# Reshaping an antibody interface, round by round

The target is a C-type lysozyme inhibitor domain-containing protein from Rhizobium album.

Target sequence: MAGLLVLSASGIPPAKATVLPSYAGSWDCGVGVFTFTRNTYDAGEGPLTAQRVDVEDGSYHFIFDDGYSFWVSVNGREMQWLSDASGDSFTCSRVTN

Starting antibody Fv, numbered sequentially along each chain: VH: EVQLQQSGAELVKAGASVKLSCPASGLSIKGGPIHWVKQRPEQGLEWIGRILAYDGDTKFDPKFQGKATITADTSSNTAYLQLSSLTSEDTAVYYCARGEPLPMLYWGQGTTLTVSS VL: DIQMTQSSSSFSVSLGDRVTITCKATEDISNYIAWYQQKPGSAPRLLISGAKHLRTGVPSRFSGSGSGKDYTLSITSLQTEDVATYYCQQYYSYPRTFGGGTKLEIK

Predicted structure:
């Protein structure tokens, strides 16, 4: 049974990859559209890779190699974005298909 | 505190070139666009262009193509504007500004360029 | 390229006035507009982005509105420190473009 099922039409099942973070995807922040992957942030000038993304109490802290940082937190279809550098904050809505 | 400490006033002869500097502190120039803006005496603001120091990508207003070159040196955290073939039309204050990462939030104090005949 | 037009180059105003400055784009810019204040001898100061988002530290008497191609900056009770030149600027596309500016002058 085991070895001979390798020839099934299914092939290798897709890996059950890690779940993407809640902040992944595109967000309309009013001032612009912010697009996230697990470790990148793109506000319209191309993706910037975070040095790390820390998690604290359900919020995510994006930290860049130059000391720039901001916080995001997602609640349903809304995301709060807060810059440590400027103190600006935006309430963002997930971009739908 | 983020600061863009622009170079001092320049007096340059027509036909020459000049290179203006915009050293930044408090943030890396890699983290957002550095824009250059021209303001002639008693005139409005004109966008010249910007650089993404991360990969060196530049964009310019077509009016300044061939006139302006924008560069960055990430090791010194400094952006530069070079203007060539100077004329009296180039007499202006030149500002650098850093996007965060959107509209221009952080501005330098401006560099006054005077082009003499 | 997107052009930005501010219809008035100057206004004569009085303290306490409600002032409205308009800016029109040649294309729909989807609220990707910023407003700057500039006083003589100083760099511009960002007041509003995203048409309506008031920058931290900017007095609440400033507000922005509009959509599509048509945008406004309002000051609900003019103060002496608000006497300046005001510029709109689109950041929807490159090249970035400024409006021609609107200077407020006290009567």

All structures and effects on binding here are computed from a model's assessment of the interface, not measured.

## Heavy-chain CDR-H1 and CDR-H3

Round 1 makes four heavy-chain mutations: K to H at position 30, P to Y at 33, E to M at 100 and L to T at 105. On the target, K30 forms a salt bridge with D65, P33 rests against E45, E100 hydrogen-bonds to Y68 and S83, and L105 grazes S86 and D88. The variant is expected to be a weaker binder. The model cannot place it reliably; lost polar bonds may be responsible, but no single mutation can be blamed.

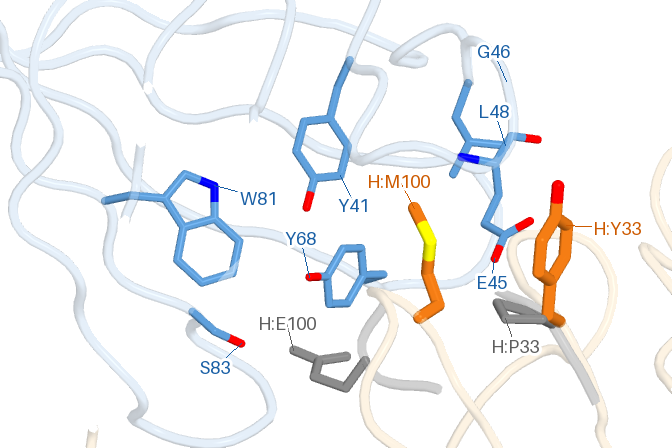
Heavy-chain E to M at 100 and P to Y at 33, overlaid on the earlier pose, with old side chains gray, new ones orange and target residues, including E45, Y68 and S83, blue. The close-ups each come from a single predicted structure, whose polar contacts are dashed; the text counts only contacts that most of the models share.

Round 2 changes heavy-chain G to I at position 32, where glycine makes no lasting contact. A stronger binder is expected, and this becomes the best design so far. I32 brushes the target's L48, while light-chain H53 slips off the target's V31. So light a touch explains little, though replacing flexible glycine may steady CDR-H1.

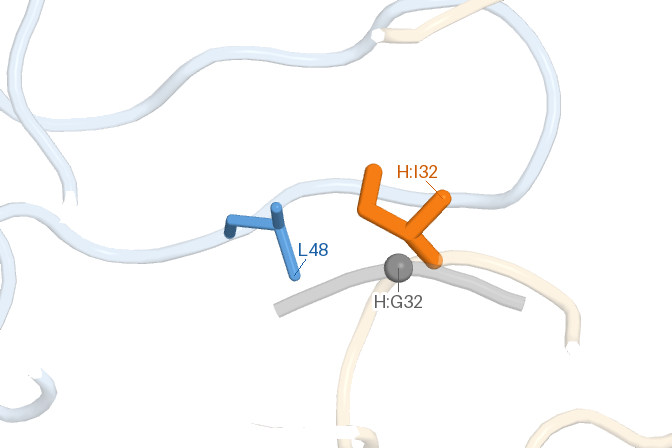
Heavy-chain G to I at 32, beside target L48.

## The light chain around target V31 and D88

Round 3 changes light-chain T to F at position 56 and Y to F at 91. T56 hydrogen-bonds to the target's D88 through both side chain and backbone, and Y91 bonds to the backbone of the target's V31. This pair is expected to give a weaker binder. F56 keeps the backbone bond and meets the target's G87, and F91 still leans on V31. Both hydroxyl bonds are gone, however, which probably accounts for the decline.

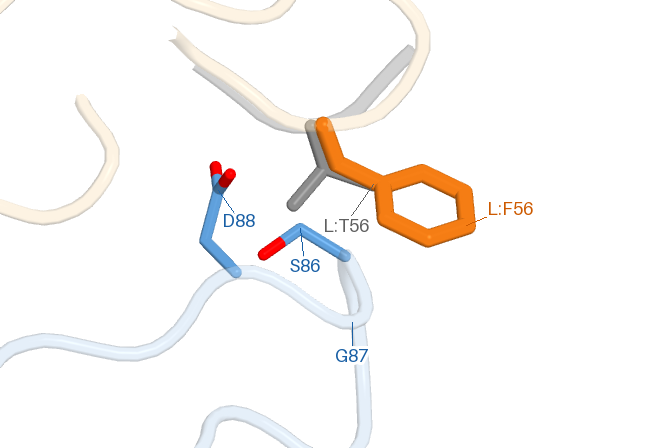
Light-chain T to F at 56, with target S86, G87 and D88.

Round 4 changes light-chain K to S at position 52 and H to Y at 53. K52 has no regular partner, while H53 lies against the target's F90 and bonds to the backbone of its S89. The result is expected to be a stronger binder, so both mutations carry forward. S52 stays free, and Y53 keeps the bond while covering V31, S89 and F90. The broader coverage could help, but the two effects cannot be separated here.

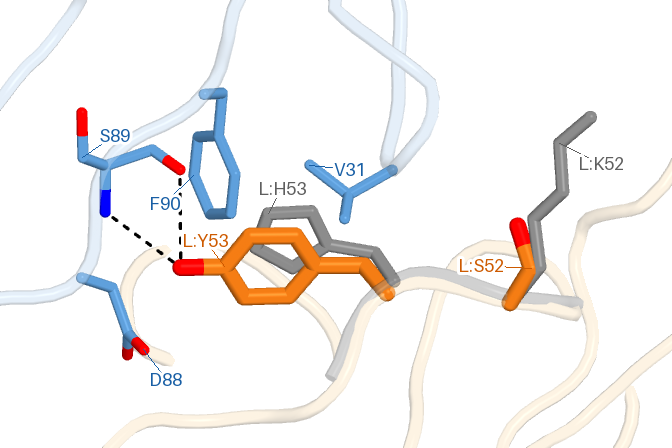
Light-chain H to Y at 53 and K to S at 52, near target V31, S89 and F90.

## Around the target's 83–88 segment

Round 5 changes heavy-chain L to F at position 27, a leucine nestled against the target's Y68 and A85. A far weaker binder is expected, and the mutation is dropped. No dependable binding arrangement emerges, perhaps because the rigid ring does not fit where leucine does.

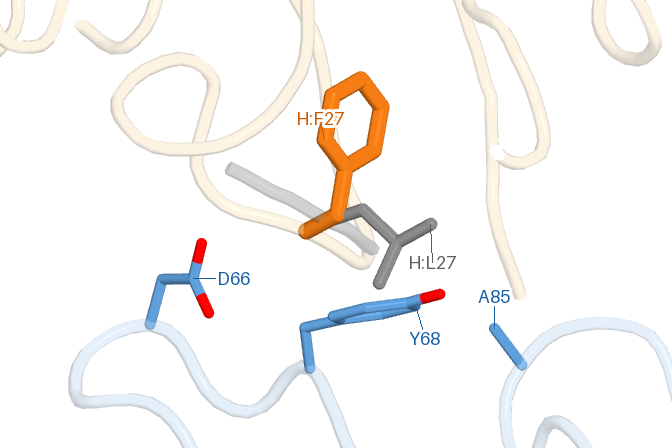
Heavy-chain L to F at 27, with target D66, Y68 and A85.

Round 6 changes light-chain S to E at position 49, a framework residue just within reach of the target's V31. This design is expected to bind far more weakly. E49 presses against V31 but brings negative charge near the target's D88, and light-chain T56 loses its hydrogen bonds to G87 and D88. Repulsion between the acids is the likely cause.

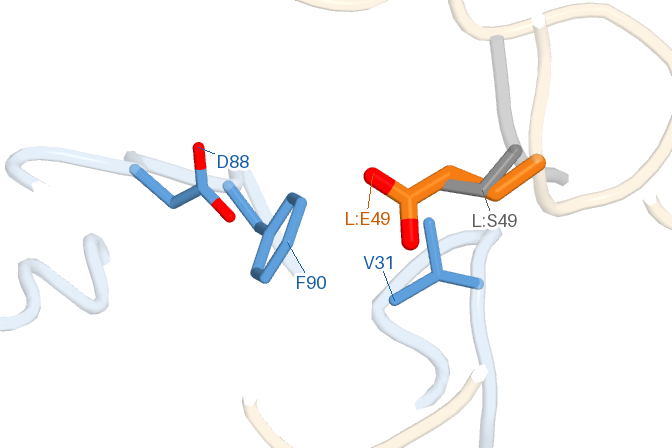
Light-chain S to E at 49, with target V31, D88 and F90.

Round 7 changes heavy-chain L to A at position 105, where leucine skims the target's S86 and D88. The expectation is a weaker binder, so leucine stays. A105 falls short of the target, and heavy-chain E100 trades close packing against S86 for a hydrogen bond. Leucine may support the shape of CDR-H3 more than its faint contacts suggest.

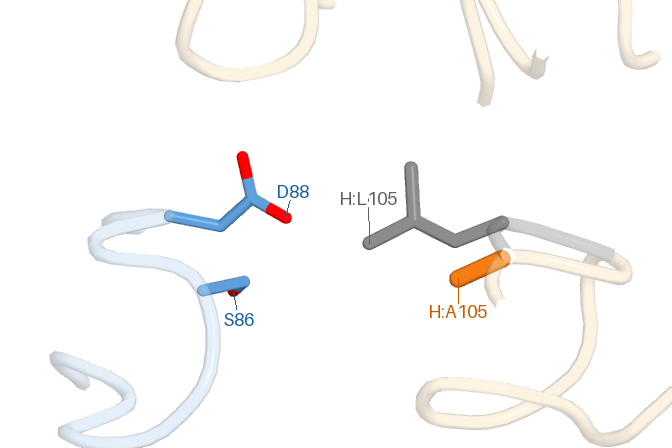
Heavy-chain L to A at 105, near target S86 and D88.

Round 8 changes heavy-chain E to D at position 100. The glutamate hydrogen-bonds to the target's Y68 and S83 and lies against S86. With aspartate, the antibody is expected to be a stronger binder and becomes the best design so far. D100 keeps those bonds and adds others to the side chain and backbone of S86. The shorter acid seems better placed among these hydrogen-bond donors.

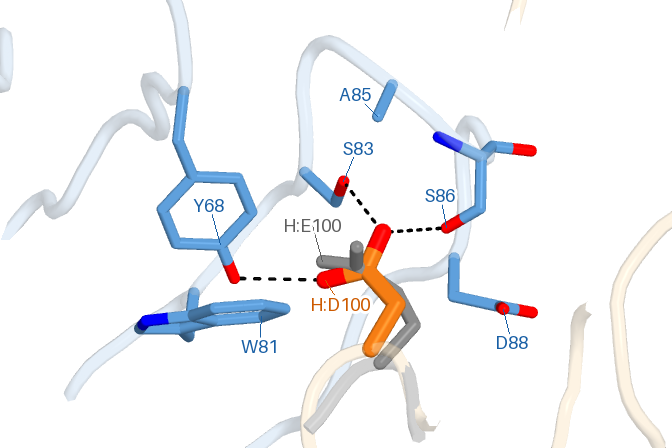
Heavy-chain E to D at 100, among target Y68, S83 and S86.

## Across the heavy-chain loops

Round 9 changes heavy-chain D to N at position 55, a CDR-H2 residue with no persistent target contact. Predicted binding is about the same, and the mutation is not kept. N55 also stays clear of the target, so the charge here appears to matter little.

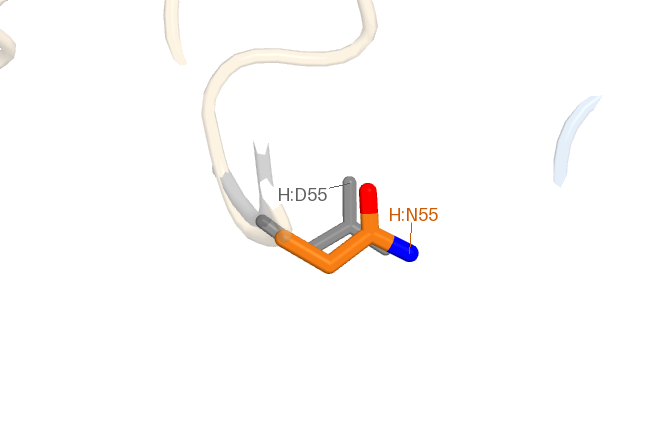
Heavy-chain D to N at 55, with no target residue close enough to draw.

Round 10 changes heavy-chain P to M at position 101, where proline sits against the target's F34, A43 and W81. The methionine variant is expected to be a far weaker binder. M101 retains these neighbors and reaches the target's Y41, but heavy-chain D100 stops packing against Y68 and light-chain T56 loses its backbone bond to D88. Proline's ring probably holds the loop in a shape that extra contacts cannot replace.

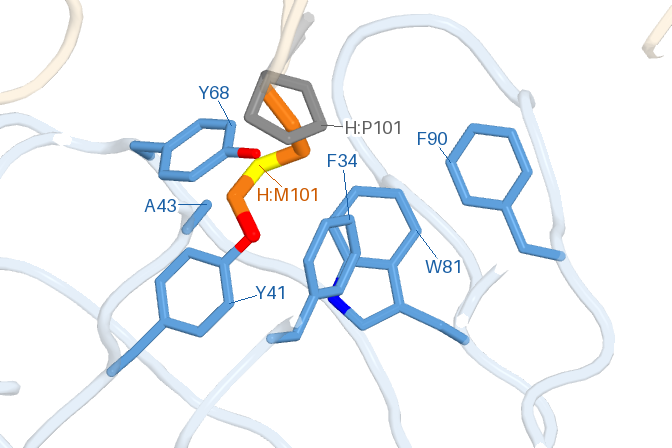
Heavy-chain P to M at 101, with target F34, Y41, A43 and W81.

Round 11 changes heavy-chain Y to E at position 106, whose tyrosine hydrogen-bonds to the backbone of the target's S86. Binding is expected to be far weaker, and tyrosine remains. The model finds no trustworthy complex. Glutamate lacks both the ring and the hydroxyl donor, and either loss could matter.

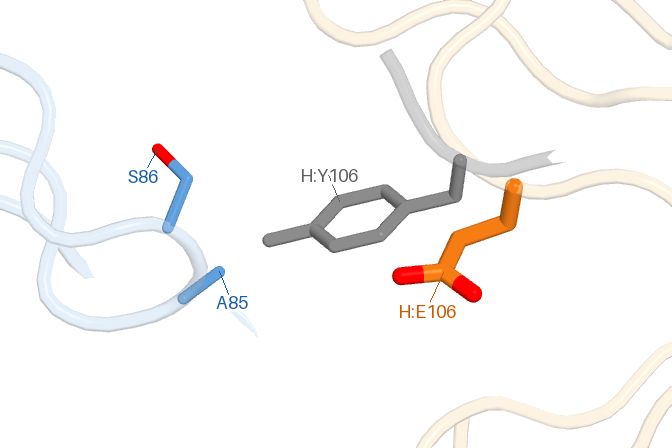
Heavy-chain Y to E at 106, beside target A85 and S86.

Round 12 changes heavy-chain G to Y at position 31, where glycine only just meets the target's L48 and D66. This is expected to be a stronger binder and is carried forward. Y31 settles against the target's L48, F64, D65 and D66 and hydrogen-bonds to D65. Heavy-chain S28 gains a bond to D66, while heavy-chain I32 meets Y68 as L27 and D100 leave it. Tyrosine seems to fill unused space, offering a ring to the hydrophobic residues and a hydroxyl to the acid.

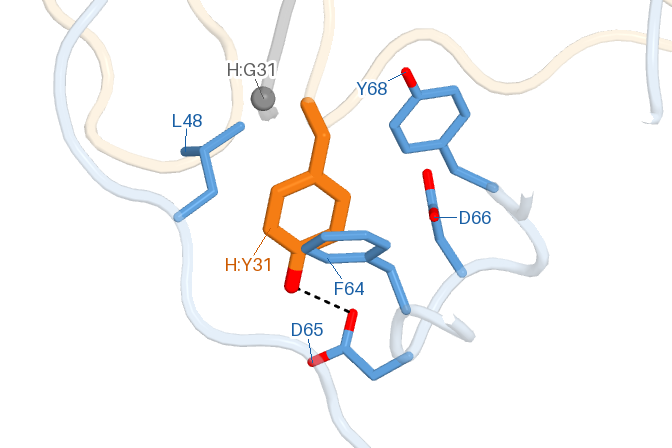
Heavy-chain G to Y at 31, with target L48, F64, D65 and D66.

## Where both chains meet the target

Round 13 changes heavy-chain D to N at position 100 and Y to T at 106, with light-chain Y to H at 32 and G to P at 50. On the target, D100 bonds to S83 and S86, Y106 to the S86 backbone and Y32 to the V33 backbone, while G50 grazes G30 and V31. The combination is expected to be a far weaker binder. Its position on the target is uncertain. Disturbed hydrogen bonds or a loop strained by proline could each contribute.

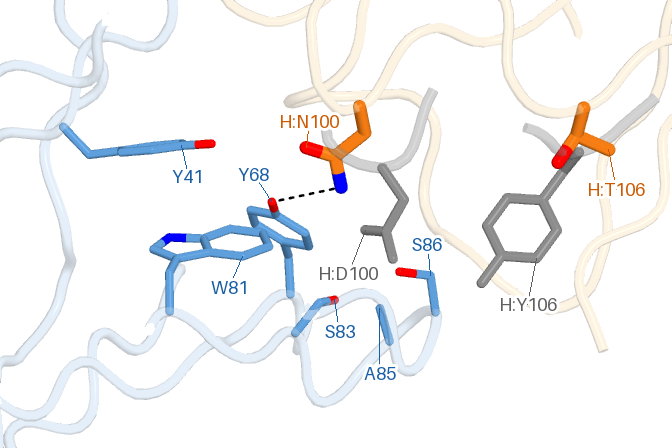
Heavy-chain D to N at 100 and Y to T at 106, near target Y68, S83 and S86.

Round 14 returns light-chain Y to H at position 53, where tyrosine covers the target's V31 and F90 and bonds to the S89 backbone. Little change in binding is expected, so Y53 stays. H53 keeps the bond and the F90 contact but lets go of V31. Either ring appears adequate, which casts doubt on tyrosine as the source of the round 4 gain.

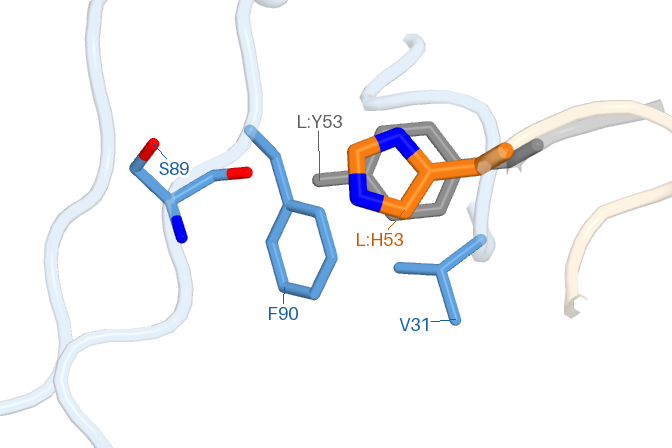
Light-chain Y to H at 53, with target V31, S89 and F90.

Round 15 changes heavy-chain Y to W at position 31, with light-chain T to D at 56, Y to H at 91 and Y to D at 94. The old residues hydrogen-bond to the target's D65, D88, V31 backbone and E45, respectively. A far weaker binder is expected. W31 meets the target's L48, F64 and Y68 without bonding to D65, and all the new light-chain residues disengage. Lost bonds, together with acids introduced where the target is already acidic, probably share the blame.

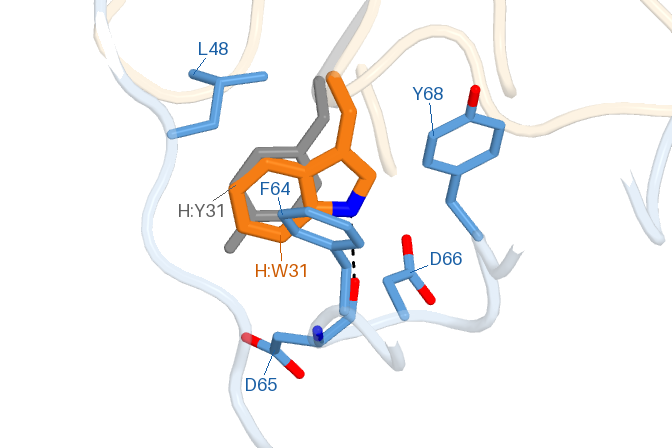
Heavy-chain Y to W at 31, with target L48, F64, D65 and Y68.

Round 16 changes heavy-chain D to N at position 55 and L to I at 102, with light-chain Y to H at 53 and R to W at 96. D55 has no partner, L102 brushes the target's V31, G32 and A43, Y53 meets its V31, S89 and F90, and R96 forms a salt bridge with its E45. The variant is expected to be a stronger binder, and all four mutations are kept.

I102 fits against V31, H53 preserves the tyrosine's contacts, and heavy-chain L52 gains contact with E45, though W96 makes no lasting contact. The mutations at 55 and 53 each changed little alone, which points tentatively to I102, W96 or the combination.

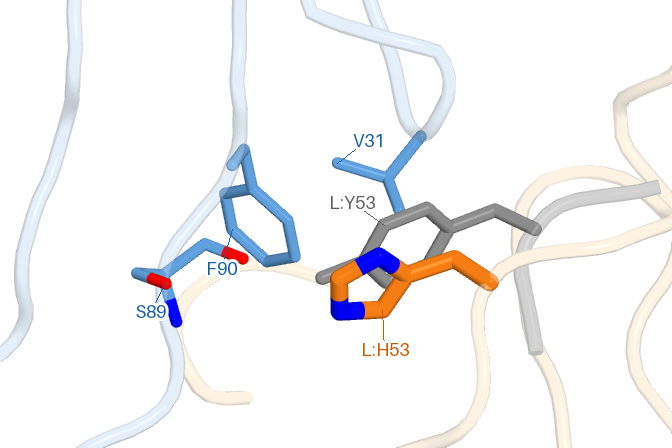
Light-chain Y to H at 53, beside target V31, S89 and F90.

Round 17 changes light-chain N to S at position 31, where asparagine does not regularly reach the target. The design is expected to bind about as well, and N31 is retained. S31 merely skims the target's G30, apparently too lightly to matter.

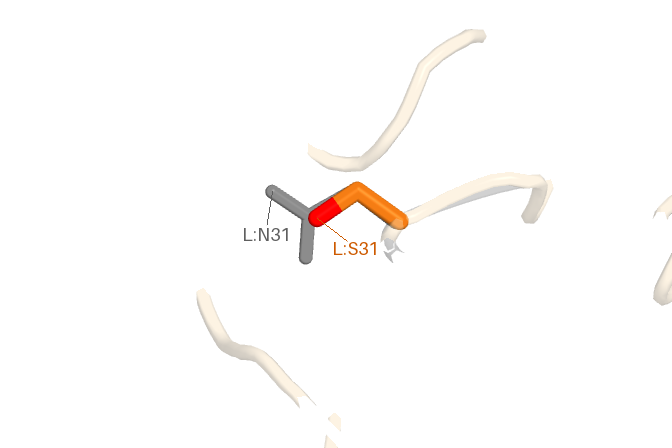
Light-chain N to S at 31, with no target residue near enough to show.

Round 18 changes heavy-chain R to K at position 50, D to A at 100 and P to I at 101, with light-chain S to R at 49. On the target, R50 pairs with E45, D100 bonds to S83 and S86, P101 rests against F34, A43 and W81, and S49 grazes V31. Together these are expected to give a far weaker binder, and none is kept.

K50 and I101 preserve the old contacts, but A100 loses the hydrogen bonds. R49 forms a salt bridge with the target's D88, while light-chain R55 loses its own. Removing the aspartate and proline is a plausible cause, though unproven in this mixture.

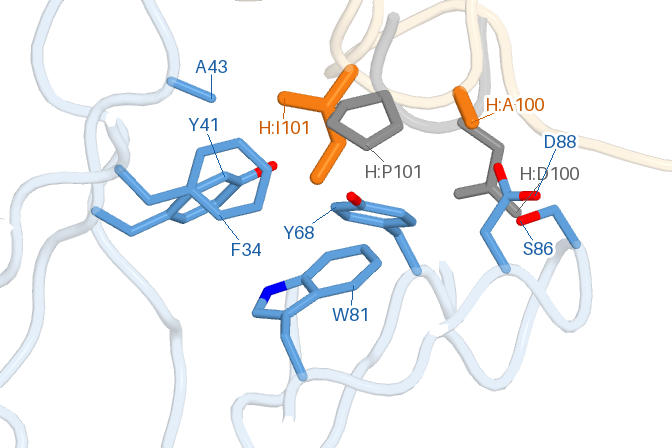
Heavy-chain P to I at 101 and D to A at 100, with target F34, A43, W81 and S86.

## The whole interface

The best design overall comes from round 16 and is expected to be a far stronger binder than the start, with a confidently modelled interface. It carries heavy-chain Y31, I32, N55, D100 and I102, and light-chain S52 and W96.

Final sequence: VH: EVQLQQSGAELVKAGASVKLSCPASGLSIKYIPIHWVKQRPEQGLEWIGRILAYNGDTKFDPKFQGKATITADTSSNTAYLQLSSLTSEDTAVYYCARGDPIPMLYWGQGTTLTVSS VL: DIQMTQSSSSFSVSLGDRVTITCKATEDISNYIAWYQQKPGSAPRLLISGASHLRTGVPSRFSGSGSGKDYTLSITSLQTEDVATYYCQQYYSYPWTFGGGTKLEIK

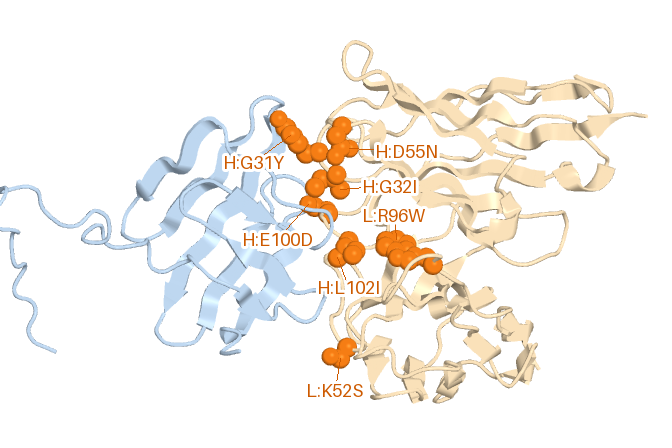
The final complex, with the target pale blue, the antibody pale orange and side chains that differ from the start as orange spheres.

## What this target wants

In the heavy chain, the predictions favor tyrosine at 31 against the target's L48, F64 and D65, and isoleucine over glycine at 32. They favor a short acid at 100 for the target's S83 and S86, and proline at 101 against its F34, A43 and W81. L27, L105 and Y106 are best preserved.

The target's acids are met by positive charges and hydroxyls. Heavy-chain K30 pairs with D65, heavy-chain R50 and light-chain Y94 with E45, and light-chain R55 and T56 with D88. The salt bridge from light-chain R96 appears dispensable. Around the target's V31 and F90, the favored design presents heavy-chain I102, light-chain Y32 and Y91, and a hydrogen-bonding ring at light-chain 53, where histidine and tyrosine both serve.

The predictions argue against placing a light-chain acid beside the target's D88, stripping the light-chain hydroxyls at 56 and 91 together, or putting phenylalanine at heavy-chain 27 or methionine at heavy-chain 101 for the sake of more bulk.